Interviewer: What surface of the target does the binder cover?

Designer: A mostly helical patch of protein S100-A10, where a phenylalanine and a histidine lie among charged side chains, along with an adjoining loop.

Interviewer: The target sequence is: MPSQLEHAMETLMFTFHKYAGDKEHLAKEDLRALMDKEFPGFLENQRDPNALDRILRDVEQSRDGRVGFQGFFSLVAGLTIACN

The starting antibody Fv is: VH: EVQLVESGGGVVQPGGSLRLSCVASGFTVSDYGMNWVRQAPGKGLEWVAFVRAGSNRKYYAESVRGRFTISRDDSKNTVFLQMDSLRPEDTAIYYCAKDKHKGDTEIFKFKAEHWGQGTLVTVSS VL: QSALTQPASVSGSPGQSITISCTGTSSVIETKLGVSWYRQHPGEAPKAIIFDDNKRPSGISNRFSGSKFGNTASLTISGLQAEDEADYYCAALESPSNALFGGGTKVTVL

How should I read the residues and results?

Designer: H: and L: mark the binder's heavy and light chains, and target residues have no prefix. Numbering is sequential along each chain, not by an antibody scheme. Every structure and outcome here is computed, not measured.

Interviewer: Does a design with H:I107V, H:K111D, L:E30Y and L:L93I gain or lose affinity relative to the start?

Designer: It loses a great deal of predicted affinity. In the starting design, H:I107 rests against H17, L:L93 against F14, and L:E30 forms a salt bridge with K37, while H:K111 has no stable contact. The variant cannot be placed reliably, so no single substitution can be blamed.

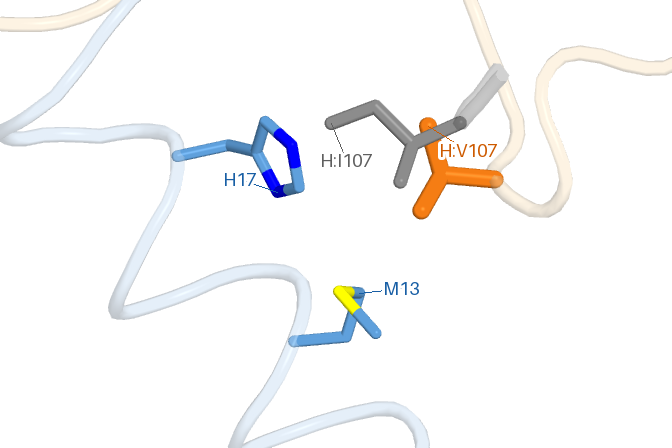
H:I107V is overlaid on the earlier pose near M13 and H17, with the old side chain gray, the new one orange and target residues blue. Here and below, any dashes link polar atoms that lie close in one sampled model; the text counts only contacts that most of the models share.

Interviewer: Is binding stronger or weaker with L:S95F?

Designer: Weaker, by prediction. This CDR-L3 serine only grazes F14. Phenylalanine lies against T11 and F14, but neighboring L:P96 loses its packing with E10 and F14, suggesting that the bulky ring displaces the loop.

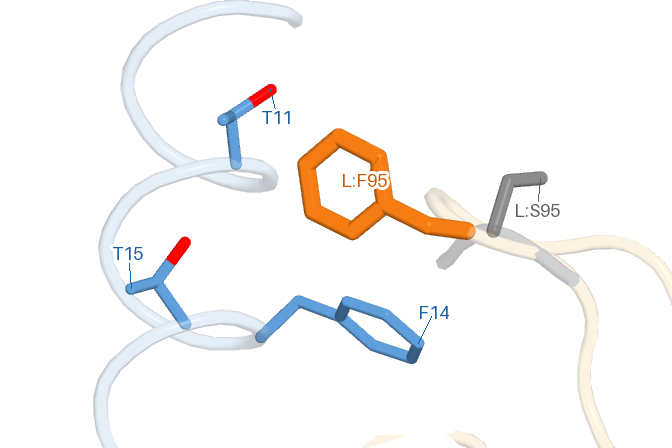
L:S95F is shown with T11, F14 and T15.

Interviewer: Should I worry about what L:K32L does to binding?

Designer: Yes, binding is predicted to worsen sharply. This CDR-L1 lysine pairs with D30, lies against G21 and makes a backbone-to-backbone hydrogen bond with K18, though it sits near the like-charged K23. Leucine yields no dependable pose. Losing the salt bridge probably outweighs any relief from repulsion.

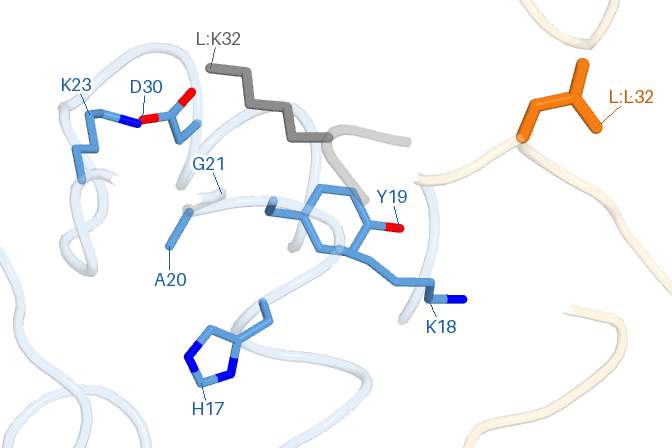
L:K32L is overlaid on the earlier pose near K18, G21, K23 and D30.

Interviewer: In which direction do L:L33Q and L:S95W push binding?

Designer: Far downward in the prediction. L:L33 in CDR-L1 nestles against F14, H17 and K18, while L:S95 skims F14. The variant has no trustworthy placement. A polar glutamine may suit that packing site poorly, and tryptophan may crowd CDR-L3, but their effects are not separated.

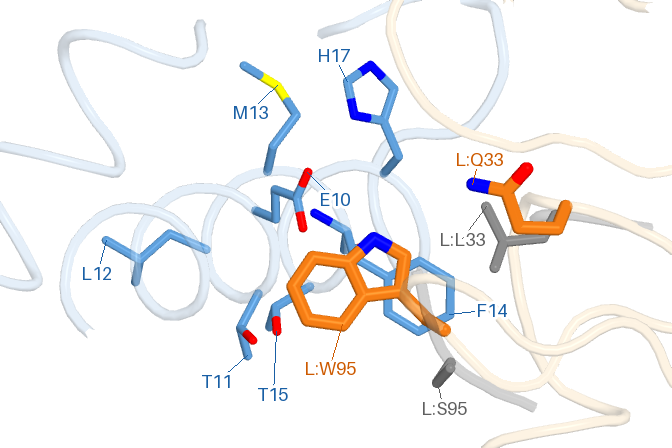
L:L33Q and L:S95W are overlaid on the earlier pose near T11, F14 and H17.

Interviewer: Do H:E106R and L:E94I undermine what the running best, still the starting design, does well?

Designer: No, they are predicted to build on it, and both carry forward. In CDR-H3, H:E106 has no stable contact, while arginine brushes M13. L:I94 gives up the glutamate's faint touch on F14. Elsewhere, H:I107 gains packing with M13 and H:K111 a salt bridge with D22. Removing negative charge may help near the target's acidic residues.

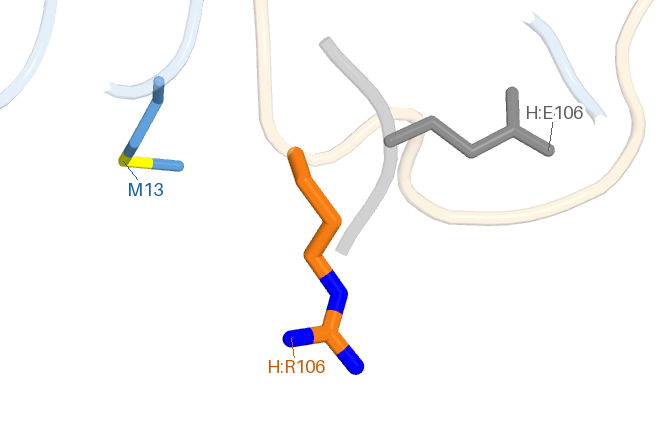
H:E106R is shown with M13.

Interviewer: Do H:F108Y, L:L93Y, L:I94E and L:S97D reduce affinity?

Designer: No, predicted affinity increases, making this the running best. H:F108 has no consistent contact, whereas tyrosine hydrogen-bonds to E10 and lies across E10, M13, F14 and H17. L:Y93 keeps the leucine's packing with F14, the restored L:E94 grazes F14, and L:D97 newly brushes H7.

H:Y59 also gains a hydrogen bond and packing with E10, although the contacts of H:I107 with M13, H:K111 with D22 and L:P96 with T11 disappear. H:Y108, offering both a ring and a hydroxyl, is a plausible contributor, but this design does not isolate it.

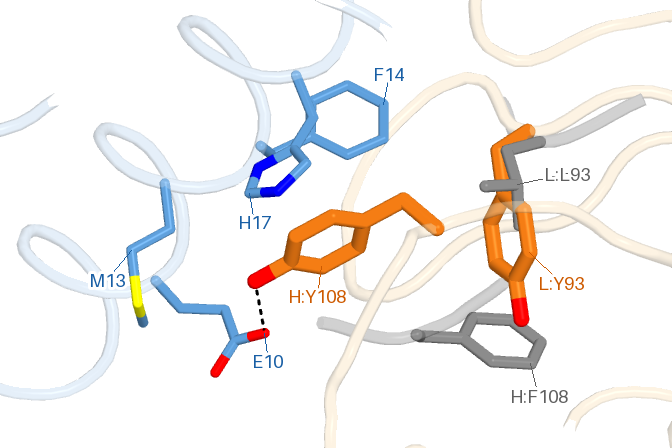
H:F108Y and L:L93Y are shown with E10, M13, F14 and H17.

Interviewer: Is affinity gained or lost with H:R52P, H:Y59F, L:S95G and L:P96I?

Designer: Much is lost, by prediction. Without its hydroxyl, H:F59 in CDR-H2 hardly reaches E10. The hydrogen bonds from H:Y108 to E10 and L:E30 to K37 also go. L:I96 adds H7 to the proline's contacts, and H:R106 and H:K111 gain salt bridges, apparently without compensating. H:P52 stays off the target and L:G95 still skims F14, though either might alter loop shape.

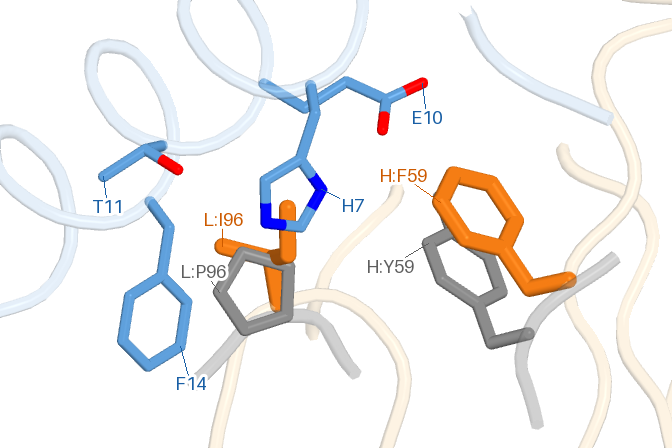
L:P96I and H:Y59F are shown with H7, E10, T11 and F14.

Interviewer: Which word fits binding with H:T105G, stronger or weaker?

Designer: Neither; it is computed to be about equal. Neither residue at this CDR-H3 position holds on to the target, which may explain the tolerance. The running best keeps threonine.

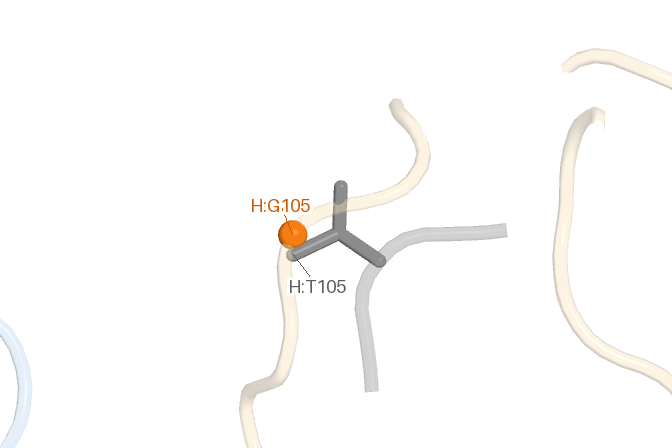
H:T105G is shown with no target residue close enough to draw.

Interviewer: Should I be concerned about binding with H:I107P?

Designer: No, it is expected to enhance binding, and this becomes the running best. The isoleucine has no persistent contact at this stage, and proline only brushes H17, but neighboring H:R106 gains a salt bridge with E10. Proline restricts the backbone, so it may shape CDR-H3 in a way that presents the arginine.

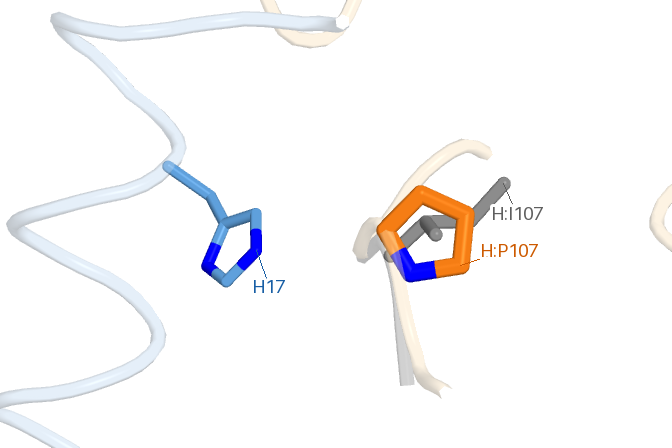
H:I107P is shown with H17.

Interviewer: Which way do H:R106E and L:S27A move binding?

Designer: Downward, in the prediction. The salt bridge with E10 disappears, and H:E106 lies against D22, putting negative charges together. H:P107 settles onto H17, while L:A27 grazes K18 just as serine does. Charge reversal seems the likelier cause, though it is not tested alone.

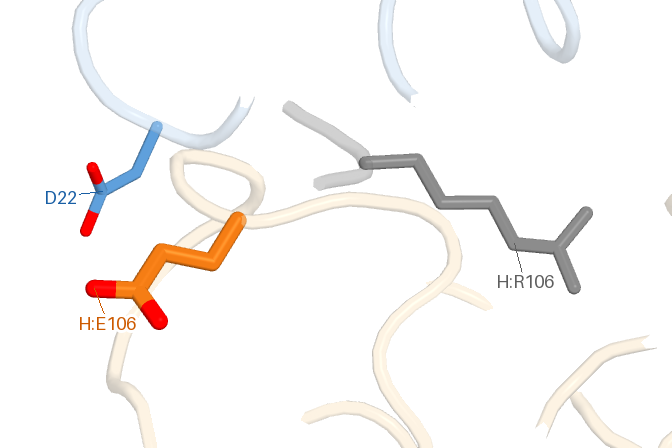
H:R106E is shown near D22, with the old binder overlaid on the new pose.

Interviewer: Does H:Y108K undermine what the running best does well?

Designer: Yes, it undermines predicted binding. Lysine still lies against F14 and H17 but loses the hydrogen bond to E10 and the packing with E10 and M13. New contacts from H:R106 to M13 and L:S27 to K18 do not rescue it. This lone substitution suggests that a flexible, positive side chain cannot replace the tyrosine's broad ring and well-placed hydroxyl.

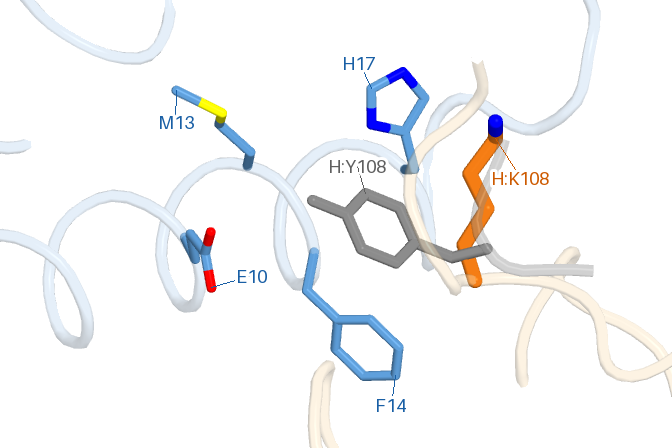
H:Y108K is shown with E10, M13, F14 and H17.

Interviewer: Do L:K32L and L:L33D together reduce affinity?

Designer: Yes, computed affinity falls steeply, and no reliable pose emerges. The pair removes the charge that meets D30 and the hydrophobic side chain against F14, H17 and K18. Burying aspartate is probably costly, but L:K32L is already very damaging in the starting design, so the share due to L:L33D is unknown.

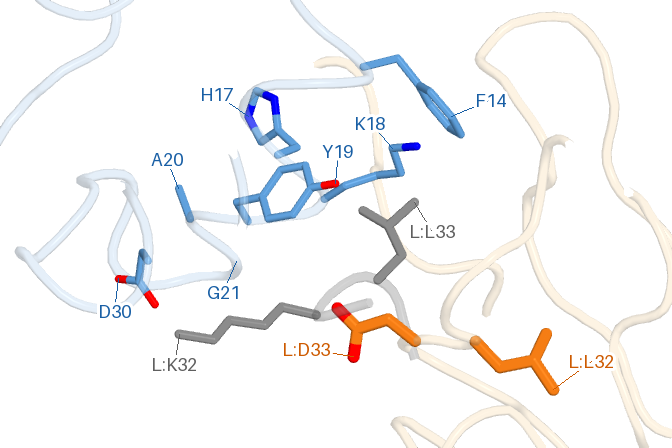
L:K32L and L:L33D are overlaid on the earlier pose near F14, H17, K18 and D30.

Interviewer: Does the L:S95A design gain or lose affinity?

Designer: Neither gain nor loss is predicted, so serine stays. Both side chains just touch F14. The hydroxyl seems dispensable, and given the result with phenylalanine, small size may be what matters.

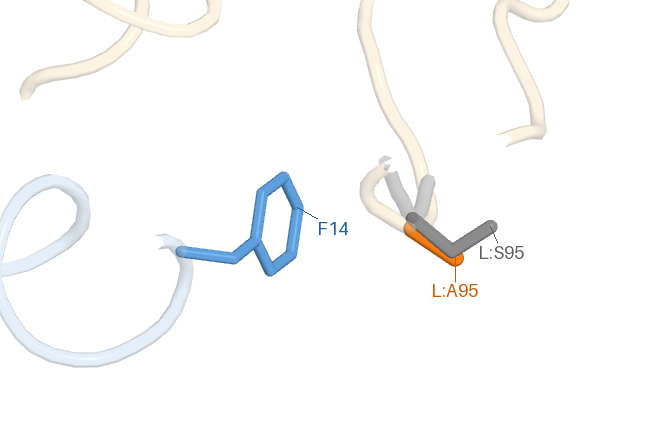
L:S95A is shown with F14.

Interviewer: Stronger or weaker with H:R106Y, H:P107I, H:Y108F and L:D53N?

Designer: Much weaker, as modelled. H:Y106 rests on D22 in place of the arginine's salt bridge with E10. H:F108 keeps M13, F14 and H17 but also lets go of E10. H:I107 packs more fully against H17, and L:N53 in CDR-L2, like the aspartate, makes no lasting contact. I infer that packing does not make up for the lost polar bonds to E10.

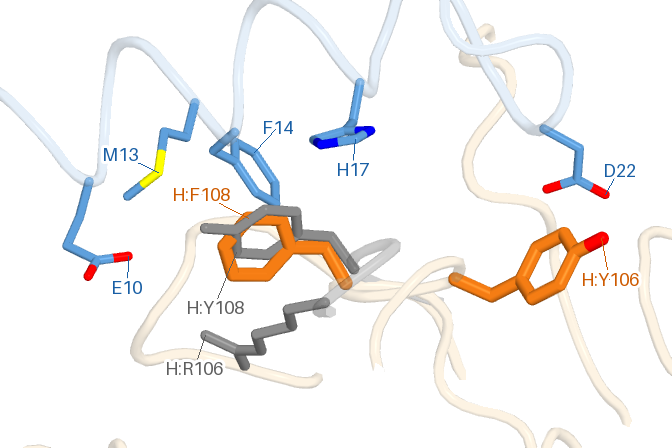
H:Y108F and H:R106Y are shown with E10, M13, F14, H17 and D22.

Interviewer: Are H:P107F and H:Y108H cause for worry?

Designer: Yes, binding is predicted to worsen greatly. H:F107 covers F14 and H17, more than proline does, but H:H108 keeps none of the tyrosine's contacts. H:Y59 and H:R106 both lose E10, and the negative L:D97 now sits near it. Together the substitutions seem to break up the network around that glutamate.

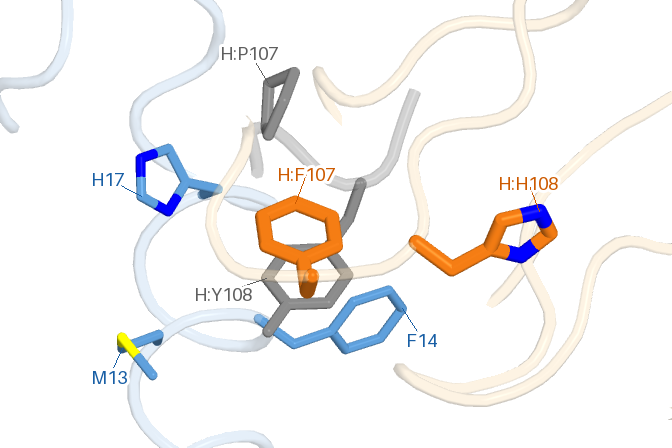
H:Y108H and H:P107F are shown near M13, F14 and H17, with the old binder overlaid on the new pose.

Interviewer: Where do H:Y108V, L:K32V, L:L33F and L:S95F push binding?

Designer: Far downward, by prediction. The tyrosine that bonds to E10 and the lysine that pairs with D30 are gone, and larger rings replace the leucine and serine beside F14. With no credible pose, the contacts cannot say which change matters most.

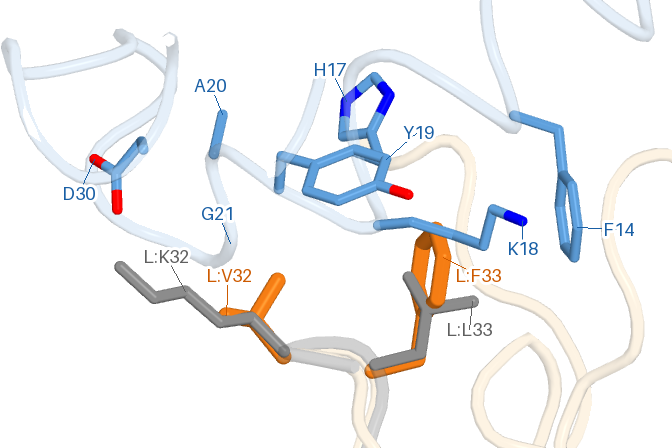
L:K32V and L:L33F are overlaid on the earlier pose near F14, H17, K18 and D30.

Interviewer: Do L:S26W, L:T31D, L:E94V and L:P96M undermine the running best?

Designer: Yes, predicted binding suffers badly. L:W26 skims K37 as serine does, L:D31 loses the threonine's packing with K18, and L:V94 loses a light touch on F14. L:M96 adds H7 and T11 to the proline's contacts, but H:Y59 and H:Y108 lose packing with E10, and H:Y108 its hydrogen bond. The longer methionine may crowd that site, although the other substitutions could contribute.

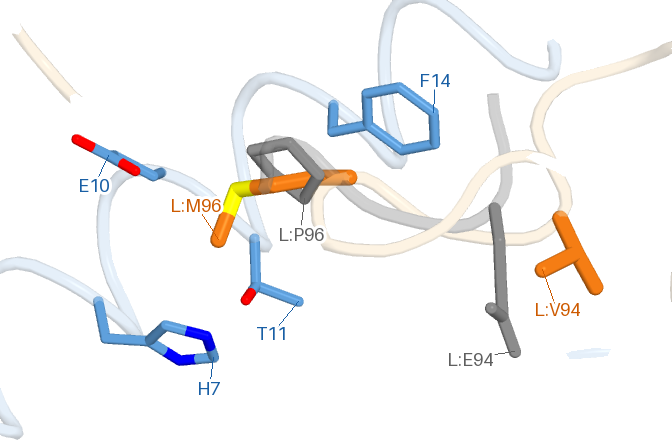
L:P96M and L:E94V are shown with H7, E10, T11 and F14.

Interviewer: Which design is best overall?

Designer: The one carrying H:E106R, H:I107P, H:F108Y, L:L93Y and L:S97D. It is predicted to bind far better than the start, with moderate confidence in its modelled interface.

Its sequence is: VH: EVQLVESGGGVVQPGGSLRLSCVASGFTVSDYGMNWVRQAPGKGLEWVAFVRAGSNRKYYAESVRGRFTISRDDSKNTVFLQMDSLRPEDTAIYYCAKDKHKGDTRPYKFKAEHWGQGTLVTVSS VL: QSALTQPASVSGSPGQSITISCTGTSSVIETKLGVSWYRQHPGEAPKAIIFDDNKRPSGISNRFSGSKFGNTASLTISGLQAEDEADYYCAAYESPDNALFGGGTKVTVL

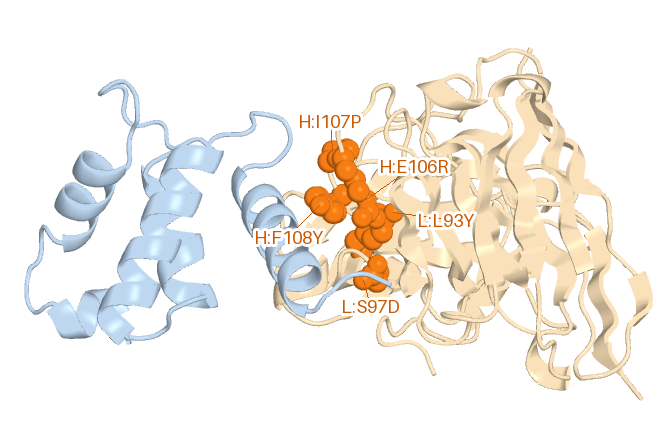
The whole final complex is shown with the target pale blue, the binder pale orange and side chains that differ from the start as orange spheres.

Interviewer: What does this target want from a binder?

Designer: The predictions favor surrounding E10 with positive charges and hydrogen-bond donors: H:R57, H:R106, H:Y59 and H:Y108, apparently supported by proline at H:107. They favor aromatic or hydrophobic cover around F14 and H17, supplied by H:Y108, L:L33, L:Y93 and L:P96. Further along, they favor lysine at L:32 facing D30, and the best design also keeps H:K109 with D22, L:E30 with K37 and L:T31 against K18.

Single substitutions give the clearest support for L:K32, H:P107, H:Y108 and a small residue at L:95. Combined substitutions argue, less directly, against an acid at H:106, polar residues at L:33, bulkier ones at L:96 and removing the tyrosine hydroxyls near E10. Above all, the predictions disfavor extra packing that comes at the cost of the bonds to E10.